# An antibody Fv against a PepSY domain-containing protein

The target was a PepSY domain-containing protein from Pseudomonadota, possibly a single domain of a larger protein. The binding site spanned several strands and adjoining loops, where charged side chains, many of them arginines, lay among exposed aromatic and aliphatic groups.

Target sequence: MIDEQTALAIARAEAQALGWAFGEPVEAVLRRRRSWFGKLEDRGQWKIRTNAMALGTCAWFVIDASDGRILEKGYVPR

Starting heavy and light variable domains: VH: EVQLVESGGGLVQPGGSLRLSCAASGFDFSLAAMNWVRQAPGKGLEWVGQIESEYYNYTTHYAESVKGRFTISRDDSKNSLYLQMNSLKTEDTAVYYCARISFFEDYRFYWGQGTTVTVSS VL: DIVMTQTPLSLSVTPGQPASISCKSSQSLVDEDGETYLNWVLQKPGQSPQRLIYEASNRDSGVPDRFSGSGSGTDFTLKISRVEAEDVGVYYCMQDYAGYTFGQGTKLEIK

Folding the sequences together gives this model.
């Protein structure tokens, strides 16, 4: 299981590699993965959003809490 | 900028087949679950199906109305999504949209312009 | 499949007046952790659909604060406090609890 700090480090490293701004404040929330049938599984996902409280560019990430694999990512102007 | 461009629509007779394509750009397509949504003339939106990313073993899901007739596939090396439609019925007439539907609160919905499928005698 | 039922199916509203749209689901859209899987989507004339509200009450980025969502369980409401000309289009509720299902749509017009 990876903690919030590790998930943030993974996201920040990926943003740096892609040239994406990683603005504050950064929100990180742990959620359980949901199956197609709506059942919550024990497997967790870190959901990370940068620049959370302001207008501007936002990087976001979904990271597997068990192994740190990036499951989804994006970079949007705001 | 995210772009989704559908193609392959046309006129086909009932019982026929048609293959739709969607070219994606501006995001990491390989990480995204991808969807087909349709809209019949003068009607509302109807979800058709989804294909998940490689992480979820490319698992597909279909609306009951299309199960057994439609097949969703993807080619991550080409950033492309496909819909194979077989045994077409007149009720399949619609504009078909390629879509990335987000569950994350700051993740935008992205939809293409659509491609029109007309099934008539 | 989860059935989503919207009322009304059409509205004609004087600019500056409020509007309210109801959406009911055939089963609860709330998971074991209390998260709600209800979205509101707008399709403006000649455009692709866009999300307005996620998780029943959270406005998407760039959505004006005159839009608000509420509800829990099976009963949900979208409110527009003061309708403007740019708000015309068809509004859909959409569940993402188990698969995806759209309501029938509510067409909003300015009179």
């Amino acid at each position: 299981m990876i903690d919030e700090q590790t998930a943030l480090a993974i996201a920040r490293a990926e943003a740096q590699a892609l040239g994406w701004a990683f603005g504050e404040p950064v929100e990180a929330v742990l959620r359980r993965r949901r199956s197609w049938f709506g059942k919550l599984e024990d497997r967790g996902q870190w959901k990370i959003r940068t620049n959370a409280m302001a207008l501007g560019t936002c990087a976001w990430f979904v990271i597997d809490a068990s192994d740190g694999r990036i499951l989804e990512k994006g970079y949007v102007p705001r | 900028e995210v772009q989704l461009v559908e193609s392959g629509g046309g006129l086909v007779q009932p019982g026929g087949s048609l293959r739709l394509s969607c070219a994606a750009s501006g995001f990491d397509f390989s990480l995204a679950a991808m969807n087909w949504v349709r809209q019949a003339p003068g009607k509302g939106l109807e979800w058709v199906g989804q294909i998940e990313s490689e992480y979820y073993n490319y698992t597909t899901h279909y609306a009951e109305s299309v199960k057994g007739r439609f097949t969703i596939s993807r080619d991550d090396s080409k950033n492309s999504l496909y819909l194979q439609m077989n045994s077409l019925k007149t009720e399949d007439t619609a504009v078909y949209y390629c879509a990335r539907i987000s569950f994350f609160e700051d993740y935008r919905f992205y939809w293409g312009q659509g491609t029109t499928v007309t099934v008539s005698s | 499949d989860i059935v989503m039922t919207q009322t009304p199916l059409s509205l004609s509203v004087t600019p500056g007046q409020p509007a309210s749209i109801s959406c009911k689901s055939s089963q609860s859209l709330v998971d074991e952790d209390g998260e709600t899987y209800l979205n509101w989507v707008l399709q403006k004339p000649g455009q692709s659909p866009q999300r307005l509200i996620y998780e029943a009450s959270n406005r998407d980025s760039g959505v004006p604060d005159r839009f608000s969502g509420s509800g829990s369980g099976t009963d949900f409401t979208l409110k527009i406090s003061r309708v403007e000309a740019e708000d015309v289009g068809v509004y859909y509720c959409m569940q993402d609890y188990a698969g995806y299902t759209f309501g029938q749509g509510t067409k909003l017009e300015i009179k």

Numbering is sequential along each chain and follows no antibody convention. Binder residues are labelled heavy or light. All structures and binding effects described here were computed, and experiments would be needed to confirm them.

In the starting model, heavy CDR-H1 and CDR-H2 lay near target Lys73 and Leu71, while CDR-H3 met target Lys47, Arg49 and Trp60. The light chain faced mainly the stretch from target Arg31 to Leu40. Each variant was built on and compared with the template, meaning the best design up to that point.

## CDR-L1 and the CDR-H2 tyrosine

Light D33E was predicted to leave binding about the same, and the template was kept. Like the aspartate, light Glu33 formed a salt bridge with target Arg32 and rested against target Leu40. The site appeared to accommodate an acid of either length.

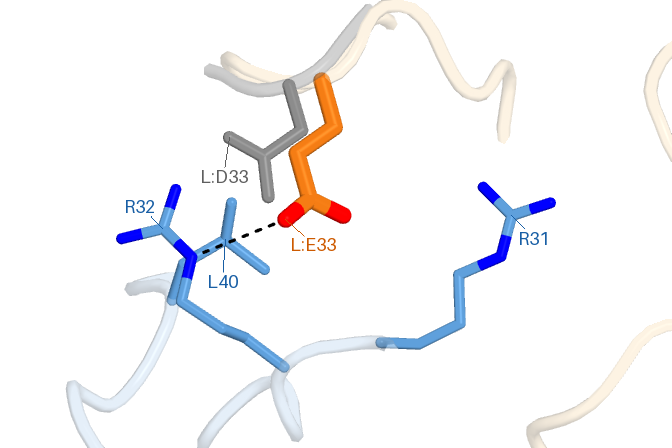
Light D33E, with the old side chain in gray, the new one in orange, and target Arg31, Arg32 and Leu40 in blue. These views use one predicted model apiece and draw its polar contacts as dashes; a bond that most other predictions lack is treated as absent in the text.

Light E32R was predicted to destabilize the complex and was dropped. The glutamate had only grazed target Arg32 and Leu40, and the arginine kept just a glancing contact with the leucine. Neighbouring light Asp31 also lost its contact with target Leu40. Reversing the charge beside an arginine-rich loop was a plausible cause, since electrostatic forces act beyond direct contact.

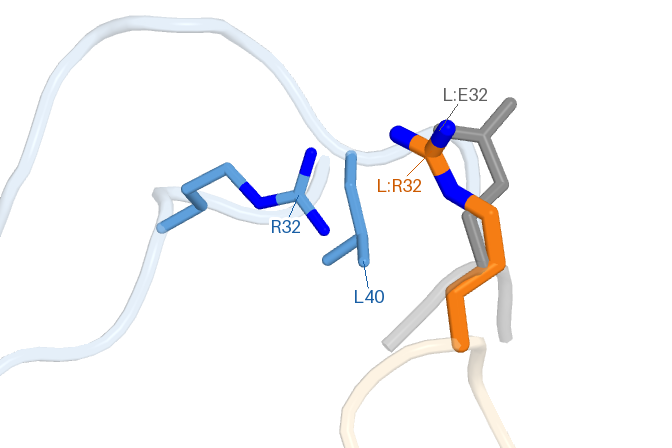
Light E32R beside target Arg32 and Leu40.

For heavy Y55A, the predicted effect was neutral, so the tyrosine stayed. It had hydrogen-bonded to target Arg43 and Asp64 and lain against target Arg43, Arg69 and Leu71. Alanine reached only the leucine, which heavy Tyr56 now touched as well. That adjustment may have offset the loss, showing why a well-connected side chain need not be indispensable.

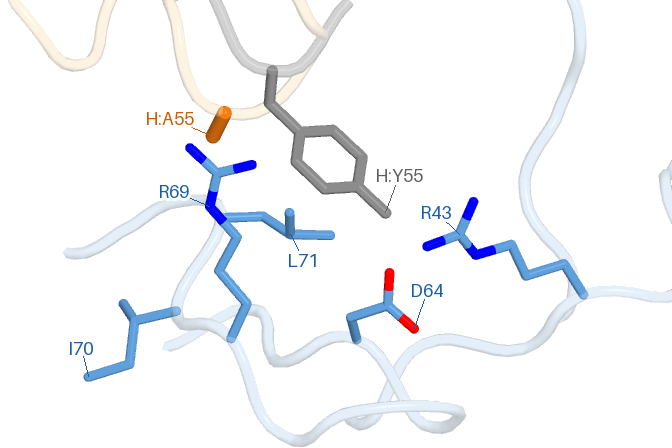
Heavy Y55A among target Arg43, Asp64, Arg69 and Leu71.

## CDR-L3 and the CDR1 loops

With light D96T, the Fv was predicted to bind more tightly, and this variant became the template. The backbone of light Asp96 had hydrogen-bonded to target Arg34, whereas the threonine made no persistent contact with the target. The contacts did not explain the gain.

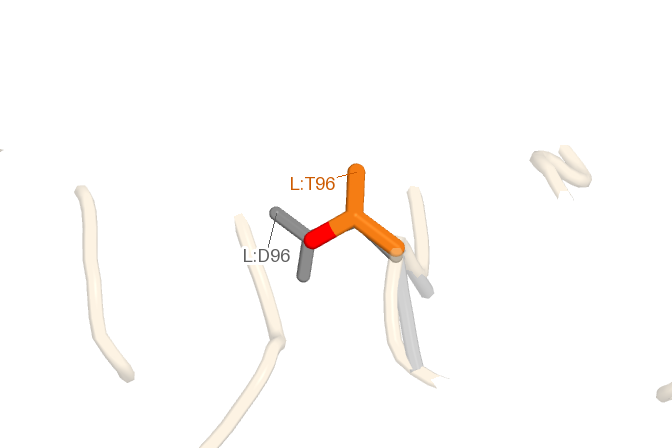
Light D96T, with no target residue near enough to be drawn.

Heavy L31H + light D33Y was predicted to bind worse and was set aside. In the template, heavy Leu31 lay across target Leu71, Glu72 and Lys73, but histidine met only the leucine. Light Tyr33 exchanged the target Arg32 salt bridge and Leu40 contact for contact with target Arg31 and a hydrogen bond to the Arg32 backbone. Light Tyr97 gained a hydrogen bond to target Arg34, while other light-chain contacts with target Arg31, Phe37 and Leu40 disappeared. Either reduced packing or the missing charge pair could have been responsible.

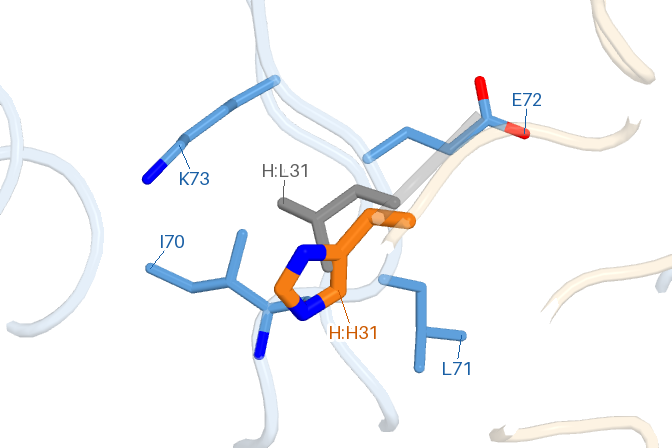
Heavy L31H alongside target Ile70, Leu71, Glu72 and Lys73.

The predicted effect of light Y100V was negative, leaving the template as it was. The tyrosine had leaned against target Trp36, which the shorter valine scarcely reached. New contacts from heavy Tyr55 to target Arg43 and heavy Arg100 to target Trp60 did not compensate. This single mutation suggested that the broad tryptophan ring needed a large partner.

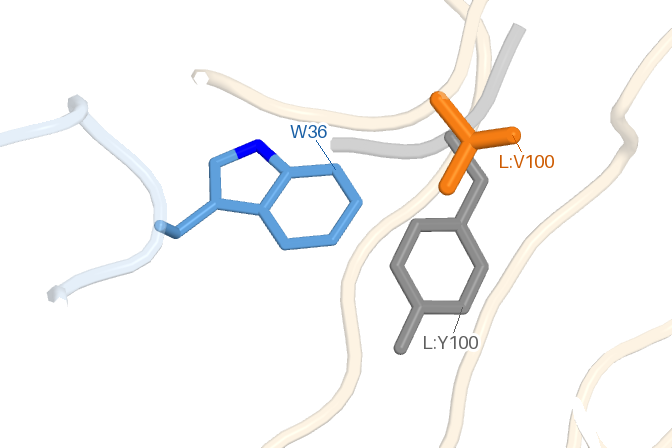
Light Y100V next to target Trp36.

## The heavy-chain loops over the target strands

Heavy E52R + D106Y + F109W was predicted to bind about as well as the template and was not adopted. Heavy Arg52 replaced a salt bridge to target Arg33 with an encounter between like charges. Heavy Tyr106 gave up the aspartate's salt bridge to target Arg49 and touched target Arg31, while heavy position 109 stayed out of regular contact.

Elsewhere, heavy Phe104 gained backbone hydrogen bonds to target Lys47 and Glu72 and a contact with target Arg49. Heavy Tyr107 left target Trp60, and light Ala98 left target Phe37. Gains and losses may have cancelled.

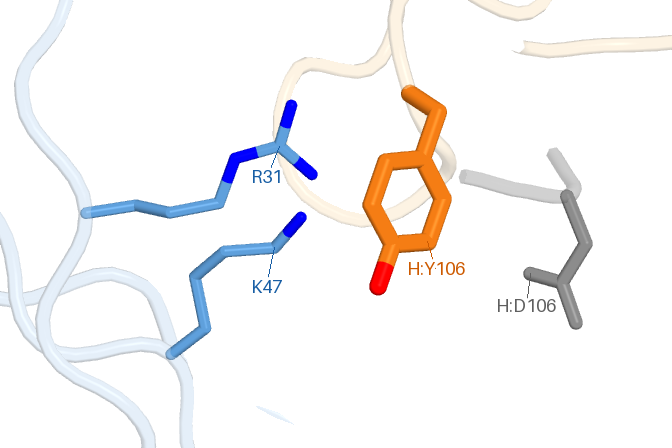
Heavy D106Y near target Arg31 and Lys47, with the old binder superimposed on the new pose.

Heavy D106Y alone made no appreciable difference to predicted binding, and the aspartate was retained. The tyrosine lay against target Arg49 in place of the salt bridge, and light Asp31 gained a salt bridge to target Arg34. Aromatic rings can interact favorably with arginine, which may have made the exchange tolerable.

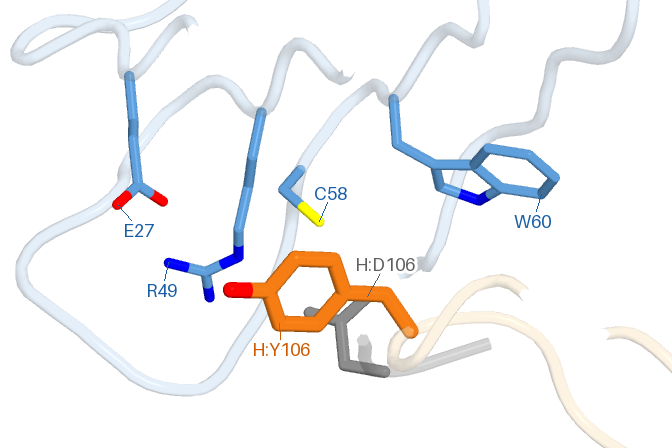
Heavy D106Y with target Glu27, Arg49, Cys58 and Trp60.

Heavy L31A + Y55E was predicted to destabilize the complex greatly and was discarded. Alanine kept only a trace of the leucine's contact with the target Leu71 to Lys73 strand. Heavy Asp28 lost its salt bridge to target Lys73, and heavy Tyr56 its hydrogen bond to target Gln45. Heavy Glu55 paired with target Arg43 and Arg69 but also approached target Asp64 and Asp67. In such a mixed patch, attraction comes with repulsion, though any cost from this could not be separated from that of shortening the leucine.

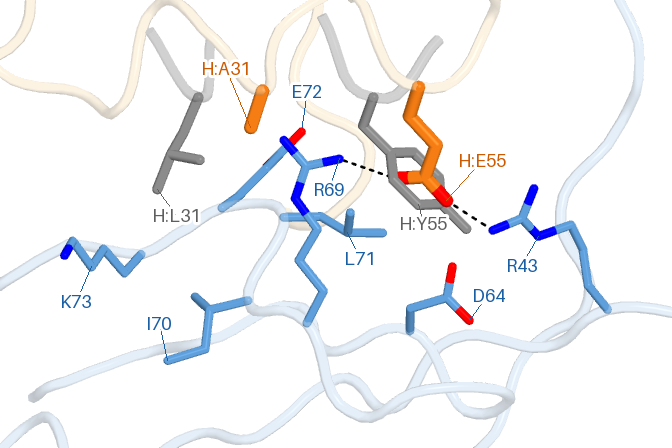
Heavy L31A + Y55E with target Arg43, Asp64, Arg69, Leu71 and Lys73.

The variant heavy S102E + light A98M + light Y100I was predicted to bind more weakly and went no further. Heavy Glu102 lost the serine's hydrogen bond to target Glu72. Light Met98 preserved contact with target Phe37, but light Ile100 hardly met target Trp36, echoing the valine. The pose shifted, taking heavy Asp28 and Leu31 off target Lys73 and bringing heavy Arg108 against target Trp60 and Glu72. Both the lost hydrogen bond and the lost aromatic contact were plausible contributors.

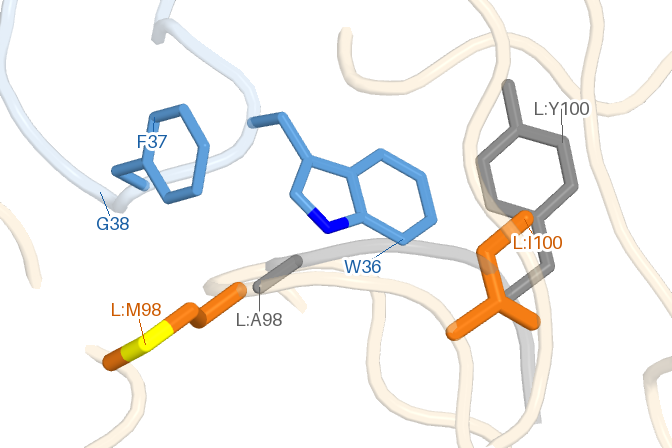
Light A98M + Y100I beside target Trp36, Phe37 and Gly38.

Predicted binding was essentially unchanged by heavy Y107L, so the template stood. Leucine did not maintain the tyrosine's contact with target Trp60, but heavy Arg100 came against that ring and may have filled the role.

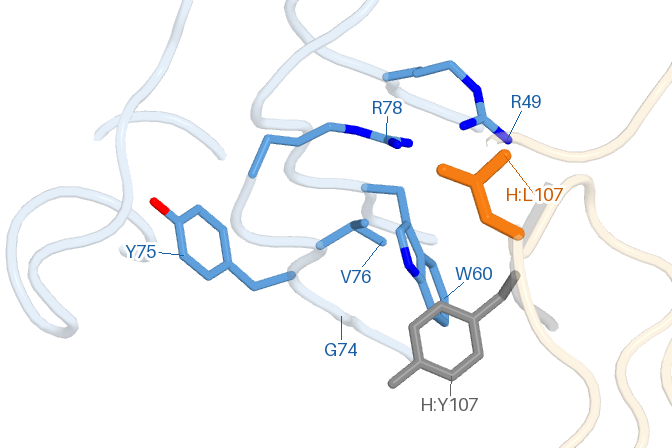
Heavy Y107L with target Arg49, Trp60, Tyr75 and Arg78.

Heavy A32S was predicted to stabilize the complex and was carried forward. Neither alanine nor serine consistently touched the target, so the effect was probably indirect. Heavy Tyr56 gained a hydrogen bond to target Glu41, and heavy Phe104 gained a backbone hydrogen bond to target Lys47 and contact with target Arg49. Heavy Tyr107, light Glu35 and light Ala98 lost their packing against target Trp60, Arg31 and Phe37, respectively. The serine may have changed how the loops were seated.

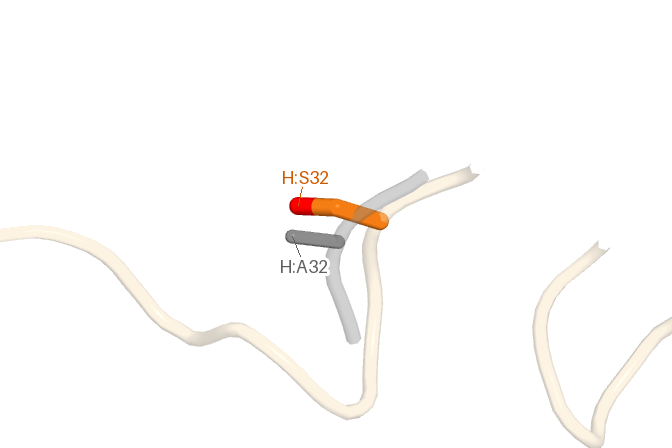
Heavy A32S, with no target residue within drawing distance.

## Aromatic contacts and their neighbours

For heavy Y56R + heavy Y107Q + light D31S, the predicted effect was strongly negative, and none of the mutations was kept. In the template, heavy Tyr56 hydrogen-bonded to target Arg33, Glu41 and Gln45. Heavy Tyr107 now bonded to the backbone of target Arg34, whose side chain paired with light Asp31. The variant could not be placed reliably on the target, so its contacts were unknown. Adding a positive charge and removing a negative one near these arginines may have compounded the loss of the tyrosines.

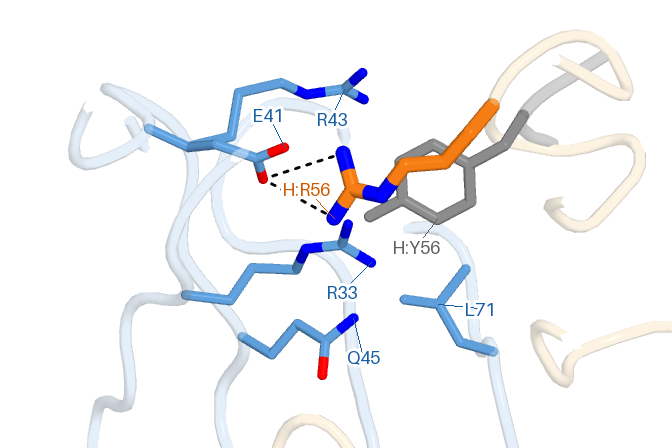
Heavy Y56R with target Arg33, Glu41, Arg43 and Gln45.

Heavy I101V + light D33E was predicted to bind better and became the template. Heavy position 101 had no lasting target contact before or after. Light Glu33 kept the salt bridge to target Arg32 and the contact with target Leu40, while light Asp31 lost touch with that leucine. The earlier neutral result for light D33E hinted at a role for the valine or the combination, but the template had changed since then, and the contacts offered no explanation.

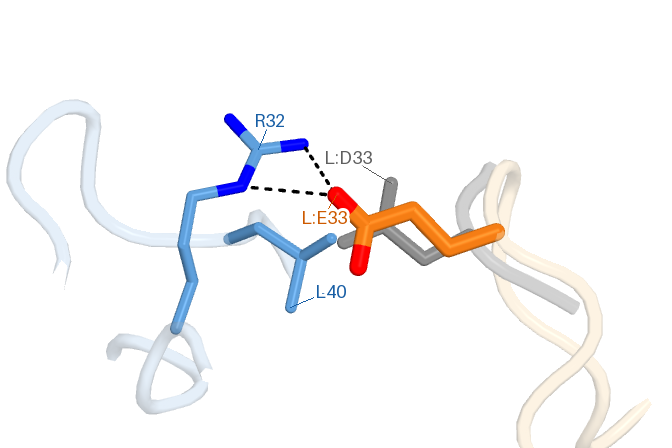
Light D33E facing target Arg32 and Leu40.

With heavy F104W + light Y97F, the Fv was predicted to bind far more weakly, and both mutations were dropped. Tryptophan retained much of the phenylalanine's setting but lost contact with target Ile48 and the backbone hydrogen bond to target Lys47. Adjacent heavy Phe103 lost its own backbone bond to that lysine, along with contacts to target Arg32 and Gln45.

Light Phe97 still touched target Arg34 but no longer bonded to it through its backbone, and heavy Gln50 gained contact with target Trp36. The bulkier ring may have pushed CDR-H3 out of alignment with the strand, although neither mutation was tested alone.

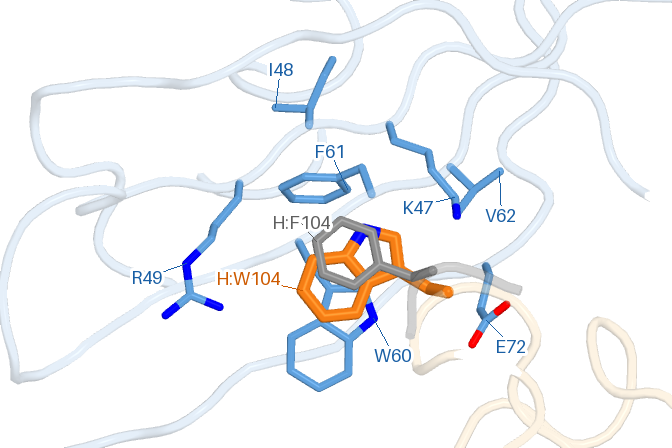
Heavy F104W among target Lys47, Ile48, Arg49, Trp60, Val62 and Glu72.

Heavy N57S + heavy E105D + light A98Q had a positive predicted effect, and all three mutations entered the template. Neither heavy position held a regular target contact before or after the change. Light Ala98 had only brushed target Trp36 and Gly38, whereas glutamine settled against the glycine. Its longer reach may have helped, but so might indirect effects of the heavy-chain mutations.

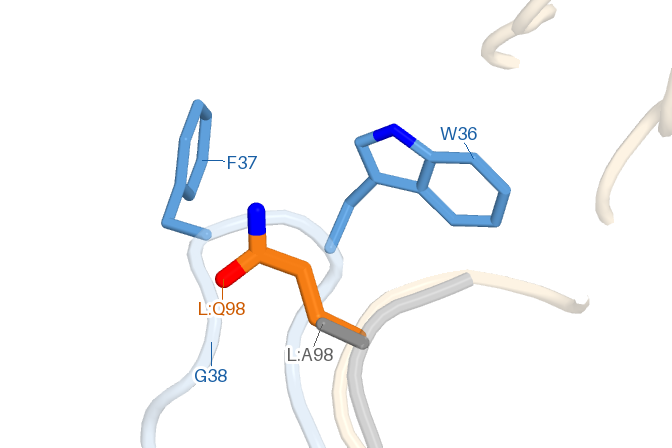
Light A98Q beside target Trp36, Phe37 and Gly38.

## CDR-H2 and the mixed-charge patch

Heavy Y55E + Y107R was predicted to bind much worse, so the template was retained. Heavy Tyr55 had hydrogen-bonded to target Arg43 and Asp64, and heavy Tyr107 had lain against target Arg33 while bonding to the Arg34 backbone. No dependable arrangement of the new complex emerged. Repulsion was possible at both sites, from target acids near the glutamate and target arginines near the new arginine.

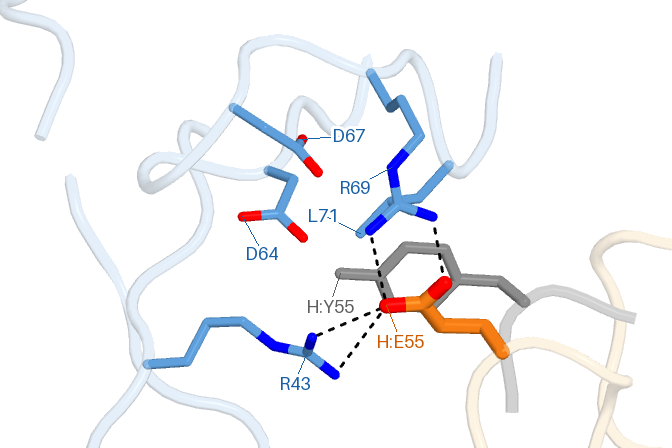
Heavy Y55E with target Arg43, Asp64, Asp67, Arg69 and Leu71.

Heavy E52Q + Y55K was predicted to destabilize the complex and was not adopted. Glutamine lost the salt bridge to target Arg33. Lysine replaced the tyrosine's hydrogen bonds with salt bridges to target Asp64 and Asp67, but lay close to positively charged target Arg69. Heavy Tyr56 switched from target Glu41 to Gln45, heavy Arg100 lost its salt bridge to target Glu72, and light Gln98 gained contact with target Phe37. Either charge at heavy position 55 thus met a like charge, which may explain why alanine seemed better tolerated, though the charged residues always came with other mutations.

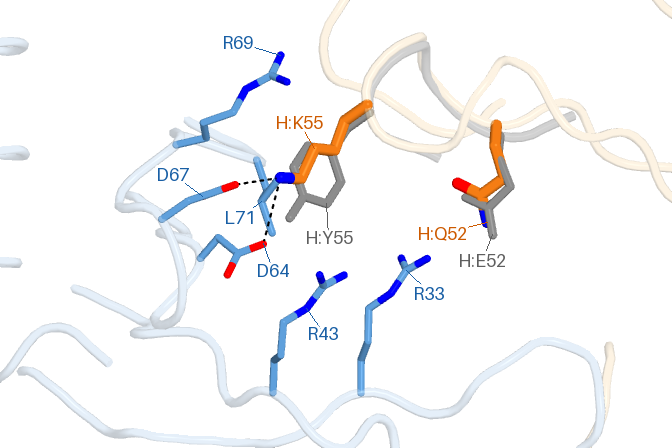
Heavy E52Q + Y55K with target Arg33, Arg43, Asp64, Asp67 and Arg69.

## The interface as a whole

The best design carried heavy A32S + N57S + I101V + E105D and light D33E + D96T + A98Q. It was predicted to bind far better than the starting Fv, and its interface was modelled with confidence.

Its sequence: VH: EVQLVESGGGLVQPGGSLRLSCAASGFDFSLSAMNWVRQAPGKGLEWVGQIESEYYSYTTHYAESVKGRFTISRDDSKNSLYLQMNSLKTEDTAVYYCARVSFFDDYRFYWGQGTTVTVSS VL: DIVMTQTPLSLSVTPGQPASISCKSSQSLVDEEGETYLNWVLQKPGQSPQRLIYEASNRDSGVPDRFSGSGSGTDFTLKISRVEAEDVGVYYCMQTYQGYTFGQGTKLEIK

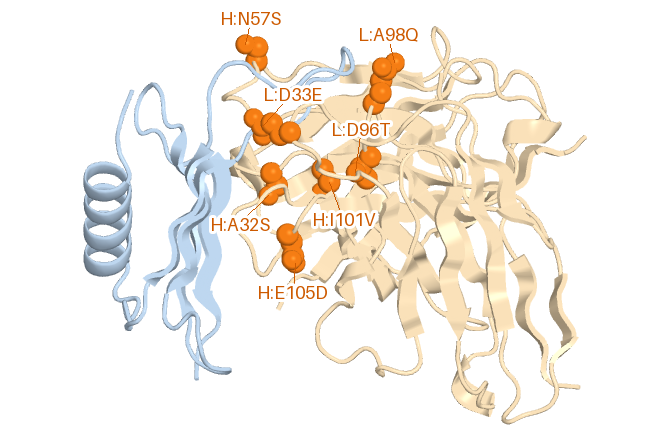
The whole final complex, with the target in pale blue, the binder in pale orange and side chains that differ from the start as orange spheres.

The predictions favored an aromatic centre, with heavy Phe103 and Phe104 lying on the target strands and making backbone hydrogen bonds to target Lys47 and Glu72. Tyrosines at heavy 56 and 107 and light 37 and 97 met target Arg33 and Arg34, and heavy Leu31 covered target Leu71 to Lys73. The most direct evidence for a large ring came from light Tyr100 against target Trp36.

Around this centre, the favored design placed acids opposite basic target residues: heavy Asp28 at Lys73, heavy Glu52 at Arg33, heavy Asp106 at Lys47 and light Glu33 at Arg32. Not every acid appeared essential, since heavy 52 and 106 were replaced in an earlier template without a net predicted cost. Heavy Arg100 and Ser102 supplied partners for target Glu72.

The predictions disfavored arginine at light 32 and smaller branched side chains at light 100. Less certainly, because the evidence came from combined mutations, they argued against a charge at heavy 55, replacement of heavy Leu31, tryptophan at heavy 104 and new arginines facing the target's arginine-rich loop. They favored preserving the aromatic contacts and charge complementarity while making mostly modest changes beside and behind them.